# Side-chain replacements in a minibinder against a HicB family antitoxin

The surface covered by the binder, on a bacterial HicB family antitoxin from a type II toxin-antitoxin system, ran across a β-sheet and along an adjoining helix. It offered acidic side chains at one end and a hydrophobic, partly aromatic patch at the other.

Target sequence: MNTKYEIVVYWSEGDGCFLAEVPELPKLITDGATRVEALRNAETMIEAYLQTANEAGWSVPEPCGRLAFA

Starting binder, 92 residues: GPEDEVFEIKDSNGNVIESEDPEDFLEKAKEAIREAKEKGEPPEDIYRLIRKAVRVVIEVAQRLRSDSEKEAELEKAKKSLASFLVFLLSLR

Predicted starting complex, target first:
């Protein structure tokens, strides 16, 4: 149950919506009409991602905290 | 309608991929992403395709939480979701 990944939410002018990125999982980029929706979608994707990786036996990056501190 | 089921994606060549069935859409999306990568499409265009497909994954996951009517339908949706995520994990 280690889902402590950083989530970055921001507005995309090009897409006309909010994007939510998970920097530690670079291909997990989600979106939403609101900041809250984009965040919830990112949480949904993180859970699905970790469950899939666990079942497939794939290693995933450990959450390392805020990237802004690096 | 409650959702206008926008299972639609345009690849970088302008080809429209659409389906009313999320499982079928995700299979077609995987092929489109694979082809774009094999053709050497710009990474930004490939990531845009991925994001559009992920929107469908999110909609499927949300349906699974709120109103799945049959266990078989739920299992099929879960398999489609997992298959697409495994595909994303395997992309280089």
């Amino acid at each position: 149950m280690n889902t402590k990944y950083e989530i970055v939410v921001y507005w995309s002018e090009g897409d006309g919506c909010f994007l939510a990125e998970v920097p530690e999982l670079p291909k997990l980029i989600t979106d939403g009409a609101t900041r809250v929706e984009a965040l919830r979608n990112a949480e949904t994707m993180i859970e699905a991602y970790l469950q899939t990786a666990n079942e497939a036996g794939w290693s995933v990056p450990e959450p390392c905290g805020r990237l802004a501190f690096a | 309608g409650p959702e206008d089921e926008v299972f639609e994606i345009k690849d970088s060549n302008g080809n429209v991929i659409e389906s009313e069935d999320p499982e079928d859409f995700l299979e077609k999306a995987k092929e489109a992403i694979r082809e774009a990568k094999e053709k050497g499409e710009p990474p930004e265009d490939i990531y845009r395709l991925i994001r559009k497909a992920v929107r469908v994954v999110i909609e499927v996951a949300q349906r699974l939480r709120s109103d799945s009517e049959k266990e078989a339908e739920l299992e099929k949706a879960k398999k489609s979701l997992a298959s697409f995520l495994v595909f994303l994990l395997s992309l280089r």

All structures and binding changes described here were predicted by computer, and none was measured.

At the start, Arg48, Arg51, Arg55 and Arg65 on the binder's second helix formed salt bridges with the target's Asp15, Asp31 and Glu47. On its third helix, Leu85, Val86 and Leu89 lay against the target's Ala48, Tyr49, Thr52 and Trp58. Each step altered the current lead, the best binder up to that point.

## Step 1: Lys78→Gln

The Lys78→Gln variant, built from the starting design, was predicted to bind neither more nor less strongly. Neither side chain at this third-helix position made lasting contact with the target, which may explain why the charge was dispensable. The lead stayed the same.

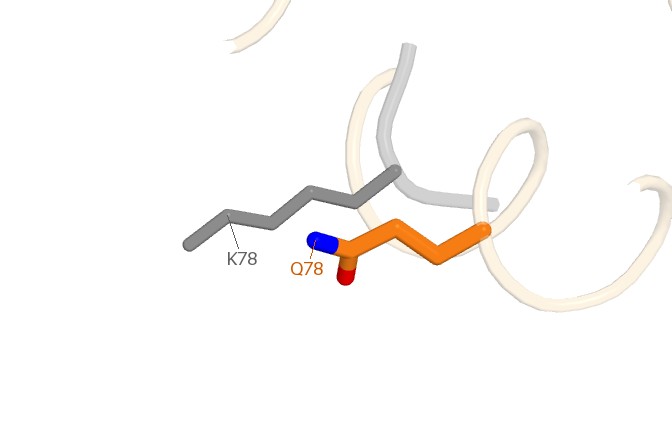
Lys78→Gln, with the old side chain gray and the new one orange; target residues, blue in these close-ups, are too distant to appear. These views use one predicted model apiece and draw its polar contacts as dashes; some don't hold up in repeat predictions, and the text doesn't count them.

## Step 2: Leu89→Tyr

With the current lead as the baseline, Leu89→Tyr left predicted affinity about level. Leucine had rested on the target's Tyr49 and Trp58, whereas tyrosine retained only Tyr49. The ring apparently offered no advantage and was not kept.

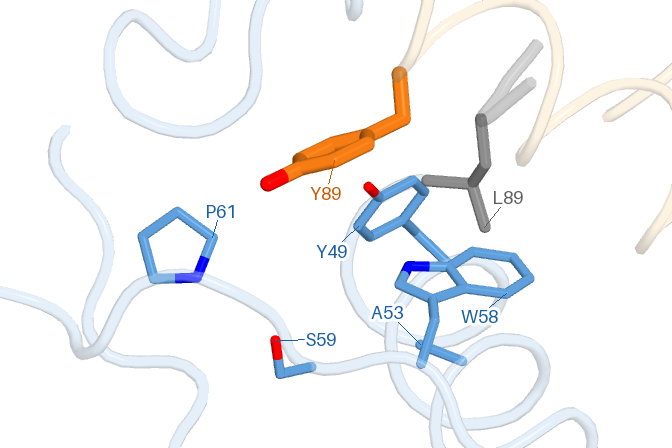
Leu89→Tyr beside the target's Tyr49, Ala53 and Trp58.

## Step 3: Arg55→Lys and Arg65→Glu

Here Arg55→Lys and Arg65→Glu together kept modelled binding steady. Lysine preserved the salt bridge to the target's Asp31, though not arginine's packing against it. Glu65 gave up a hydrogen bond to the target's Thr44 and faced its Glu47 with a like charge. The contacts did not explain why this cost so little. Neither replacement was retained.

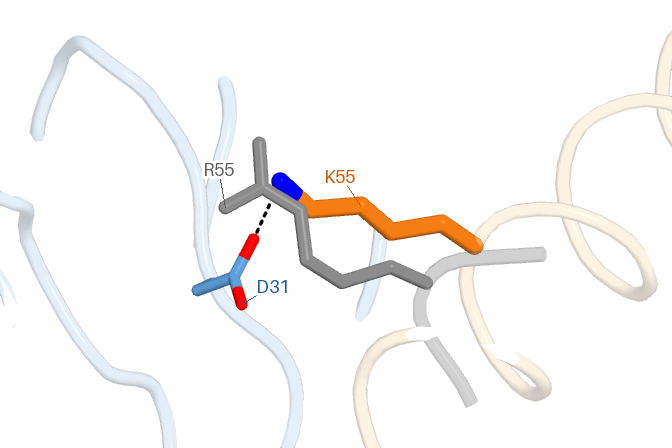
Arg55→Lys near the target's Asp31.

## Step 4: Val86→Met and Leu89→Met

With Val86→Met and Leu89→Met, the binder's predicted hold on the target tightened. Position 86 still met the target's Trp58, and position 89 both Tyr49 and Trp58, while the binder's Leu88 gained contact with the target's Lys27. Flexible methionines may have fitted the aromatic patch more closely, although neither was tried alone. Both entered the current lead.

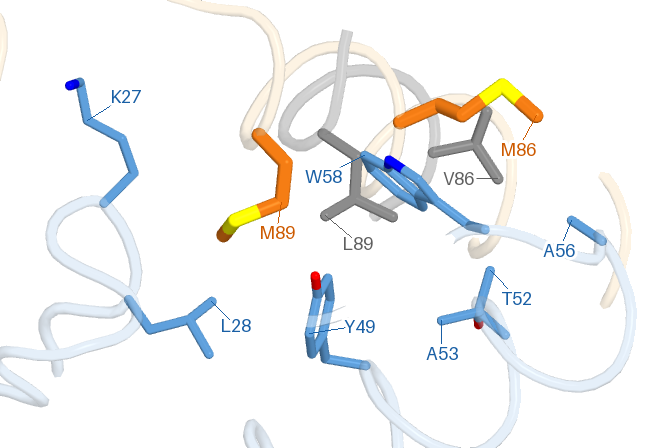
Val86→Met and Leu89→Met by the target's Lys27, Leu28, Tyr49 and Trp58.

## Step 5: Lys79→Arg

The Lys79→Arg variant was computed to bind about as well as the current lead. The replacement conserved the charge at a third-helix position where neither residue engaged the target, and it was set aside.

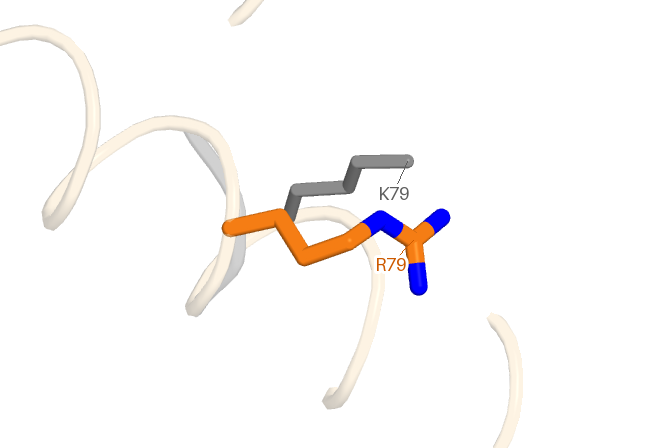
Lys79→Arg, with no target residue near enough to draw.

## Step 6: Leu81→Phe

Relative to the current lead, Leu81→Phe lowered predicted affinity. Leucine had grazed the target's Ala48 and Thr52, but phenylalanine found no stable partner, and the binder's Leu85 lost contact with Thr52. The rigid ring may have fitted poorly between the helices. Leucine stayed.

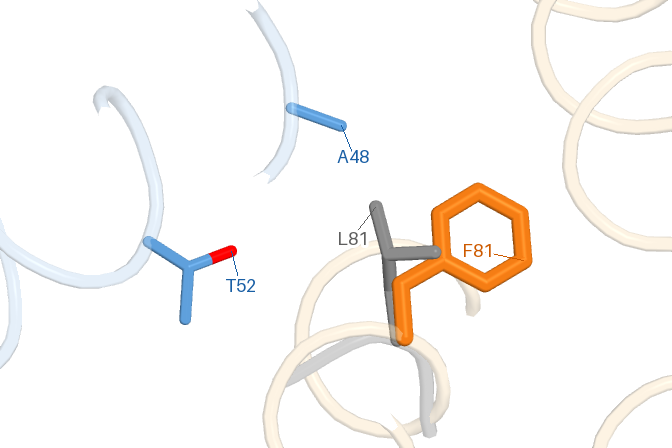
Leu81→Phe opposite the target's Ala48 and Thr52.

## Step 7: Lys78→Gln and Ala82→Gly

Here Lys78→Gln and Ala82→Gly raised modelled binding. Gln78 now brushed the target's helix from Glu47 to Thr52, and Gly82 lightly met its Ala48 and Tyr49 as well as Thr52, which alanine had grazed.

The binder also shifted. Its Gln62 gained hydrogen bonds to the target's Asn41 and Thr44, its Glu59 approached the target's Glu37, and its Val54, Val57 and Ile58 stopped packing against the target's Met45. Removing alanine's methyl group plausibly let the helices settle differently. Gln78 had been neutral on an earlier lead, but glycine was never tried alone, so the credit remained shared. Both were carried forward.

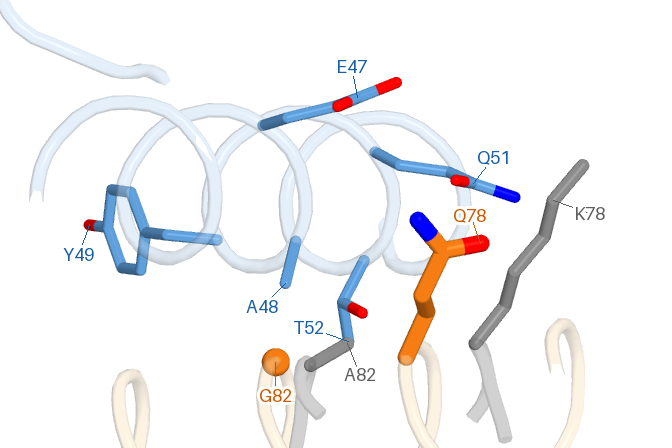
Lys78→Gln and Ala82→Gly along the target's Glu47, Ala48, Tyr49, Gln51 and Thr52, with the old binder laid onto the new pose.

## Step 8: Arg55→Gln and Arg65→His

With Arg55→Gln and Arg65→His, the predicted hold loosened sharply, and the binder could not be placed reliably. Arg55 had formed salt bridges with the target's Asp31 and Glu37, and Arg65 with its Glu47. Losing both positive charges against an acidic surface was a likely cause, though their shares were unknown. The arginines stayed.

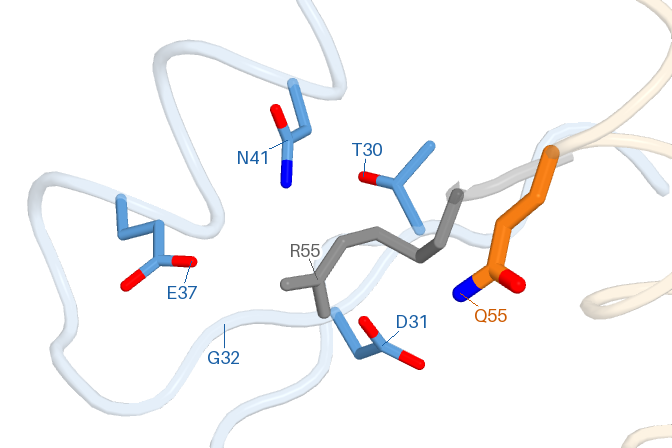
Arg55→Gln near the target's Asp31, Glu37 and Asn41.

## Step 9: Leu81→Ile

The Leu81→Ile variant was predicted to be a weaker binder than the current lead. Leucine now sat firmly on the target's Ala48, whereas isoleucine only skimmed Ala48 and Thr52. The binder's second helix returned to the target's Met45 and lost hydrogen bonds to its Asp31 and Asn41. Shape seemed to matter at position 81, since even an isomer fell short, and leucine was retained.

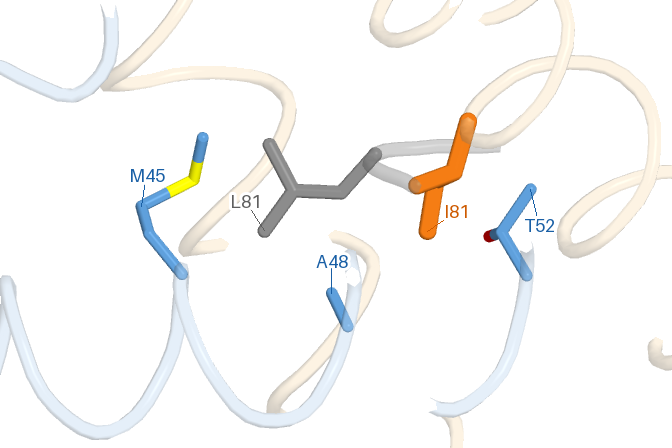
Leu81→Ile by the target's Met45, Ala48 and Thr52.

## Step 10: Leu88→Ile

Against the current lead, Leu88→Ile raised predicted affinity. Near the end of the third helix, Leu88 had made a backbone hydrogen bond to the target's Lys27, which isoleucine touched only lightly. These contacts did not account for the gain. Ile88 joined the lead.

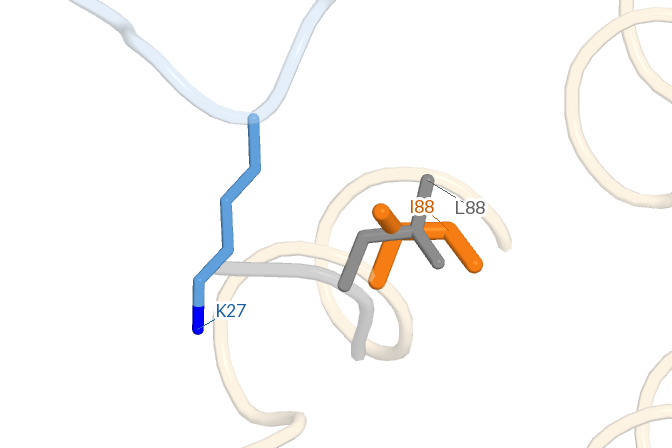
Leu88→Ile next to the target's Lys27.

## Step 11: Glu35→Ala and Arg55→Lys

Here Glu35→Ala and Arg55→Lys held computed binding steady. Position 35, on the first helix, lay outside the interface. Lys55 kept the salt bridge to the target's Asp31 but lost the one to Glu37, along with a hydrogen bond to Asp31's backbone. As in step 3, a positive charge seemed sufficient. The lead was unchanged.

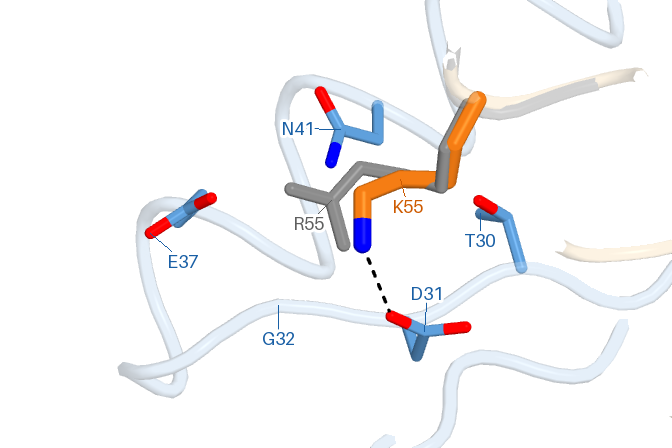
Arg55→Lys facing the target's Asp31 and Glu37.

## Step 12: Leu81→Phe

With Leu81→Phe in the current lead, the modelled hold loosened greatly. Phenylalanine lost leucine's contact with the target's Ala48, while the binder's Arg55 and Gln62 no longer packed against the target's Asp31 and Arg40. A poor local fit apparently disturbed the neighboring helix too. The variant was dropped.

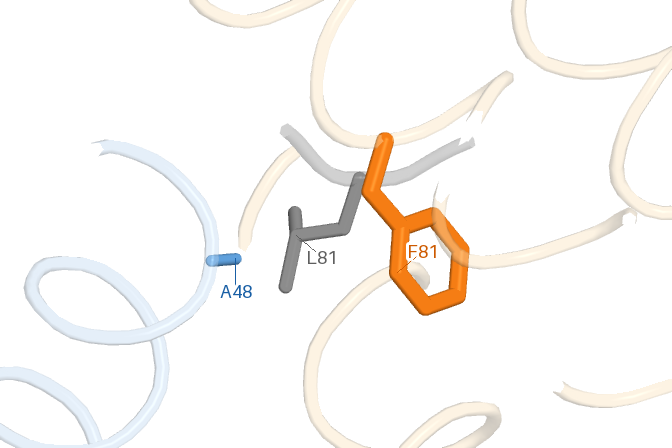
Leu81→Phe opposite the target's Ala48.

## Step 13: Val54→Tyr and Arg65→Glu

The variant with Val54→Tyr and Arg65→Glu was predicted to bind far more weakly than the current lead. Tyrosine pressed on the target's Met45, which valine had only grazed, and hydrogen-bonded to the backbone of its Lys27. However, Glu65 lost the salt bridge to the target's Glu47, and the binder's Gln62 lost contacts with the target's Arg40 and Asn41. Tyrosine's bulk may have displaced the helix, but the charge reversal could also have contributed. Neither was kept.

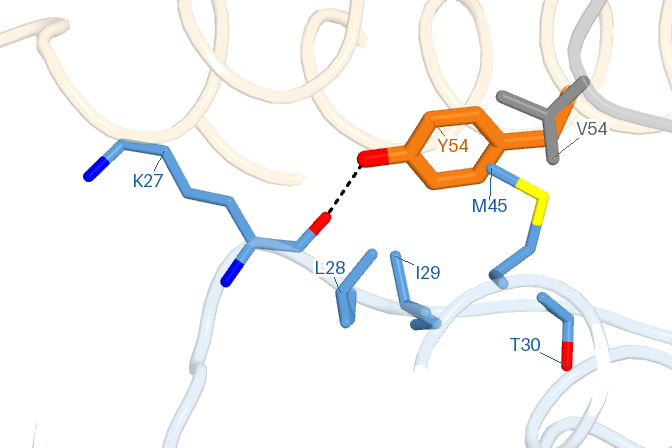
Val54→Tyr among the target's Lys27, Leu28, Ile29, Thr30 and Met45.

## Step 14: Glu75→Lys and Leu81→Phe

Compared with the current lead, Glu75→Lys and Leu81→Phe lowered predicted affinity steeply. Position 75 had no steady partner with either charge, and Phe81 again lost the target's Ala48. The contact changes matched step 12, pointing to phenylalanine as the main cause. The pair was discarded.

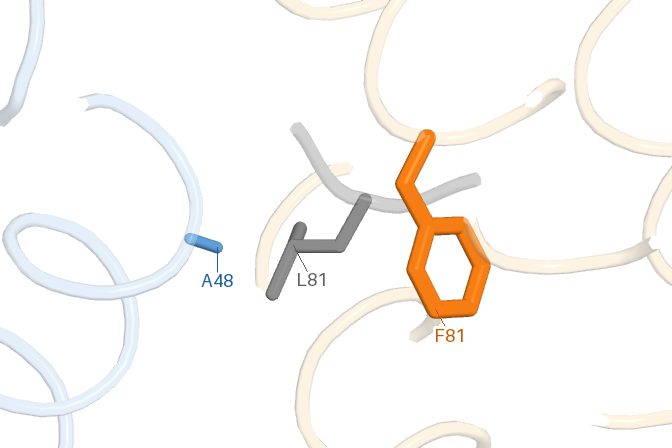
Leu81→Phe near the target's Ala48.

## Step 15: Ile58→Val and Glu59→Met

Here Ile58→Val and Glu59→Met lowered modelled binding. Valine kept isoleucine's contacts with the target's Asn41 and Thr44 and added Met45, while methionine removed a like-charge pairing with the target's Glu37. Both looked helpful, but the binder's Arg55 lost its hydrogen bond to the backbone of the target's Asp31, perhaps reflecting a poorer seating of the helix. The lead stood.

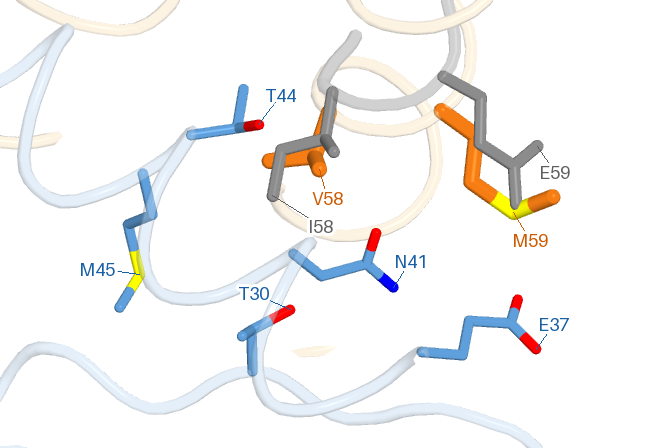
Ile58→Val and Glu59→Met by the target's Glu37, Asn41, Thr44 and Met45.

## Step 16: Ser80→Asp and Leu81→Phe

With Ser80→Asp and Leu81→Phe, the predicted hold became much looser. Position 80 made no lasting contact before or after. This time phenylalanine reached the target's Met45 as well as Ala48, but the binder's Ile58 and Gln62 lost packing against the target's Thr44 and Arg40. The ring seemed to fit only at other residues' expense, and neither replacement was adopted.

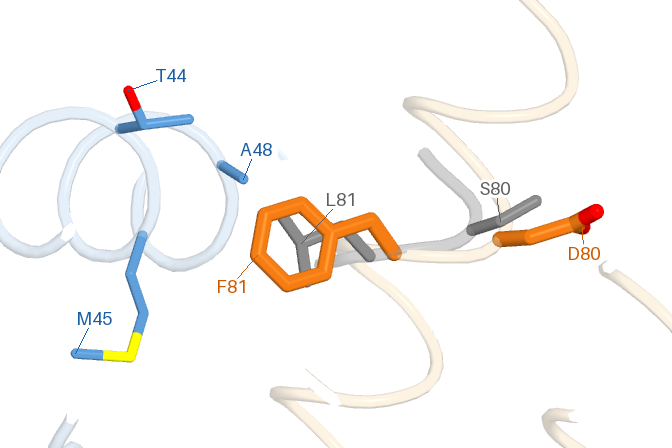
Ser80→Asp and Leu81→Phe near the target's Thr44, Met45 and Ala48.

## Step 17: Leu85→Met and Met86→Leu

The variant with Leu85→Met and Met86→Leu was computed to be a much weaker binder than the current lead. Position 85 still met the target's Leu28, Met45 and Tyr49. Leu86 kept most of methionine's partners but no longer reached the target's Ala56, and the binder's Arg65 lost its salt bridge to the target's Glu47. The patch apparently distinguished between similar hydrophobic shapes, though either replacement could have been responsible. Both were dropped.

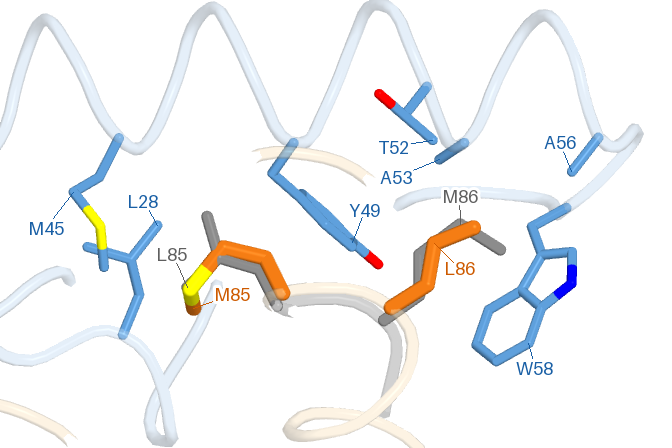
Leu85→Met and Met86→Leu against the target's Leu28, Met45, Tyr49, Ala56 and Trp58.

## The final design

The best design was the lead from step 10, carrying Lys78→Gln, Ala82→Gly, Val86→Met, Leu88→Ile and Leu89→Met, all on the third helix. It was predicted to bind far better than the starting design, with a confidently modelled interface.

Final sequence: GPEDEVFEIKDSNGNVIESEDPEDFLEKAKEAIREAKEKGEPPEDIYRLIRKAVRVVIEVAQRLRSDSEKEAELEKAQKSLGSFLMFIMSLR

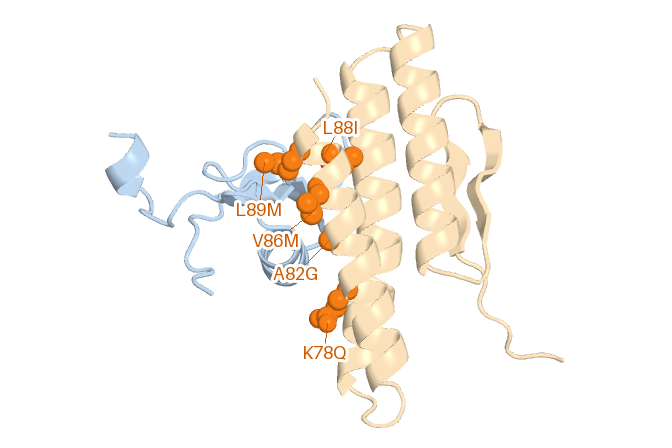
The final complex, with the target pale blue, the binder pale orange and the side chains that differ from the start as orange spheres.

## What this target wanted from a binder

On the binder's second helix, the predictions favored positive charges facing the target's acidic residues: Arg48 and Arg51 at Asp15, Arg55 at Asp31 and Glu37, and Arg65 at Glu47. Lysine was tolerated at 55. Ile58 and the hydrogen-bonding Gln62 covered the target's Asn41 and Thr44.

On the third helix, they favored closely fitted aliphatic side chains: Leu81 on the target's Ala48, Leu85 and Met89 by its Leu28 and Tyr49, and Met86 reaching its Ala56 and Trp58. Gly82 paired with Gln78 also helped, as did Ile88.

They disfavored phenylalanine or isoleucine at 81, swapping the residues at 85 and 86, removing the charges at both 55 and 65, and combining Tyr54 with Glu65 or Val58 with Met59. Extra contact with the target's Met45 repeatedly accompanied weaker predicted binding, so a new contact was best judged by what the rest of the interface gave up for it.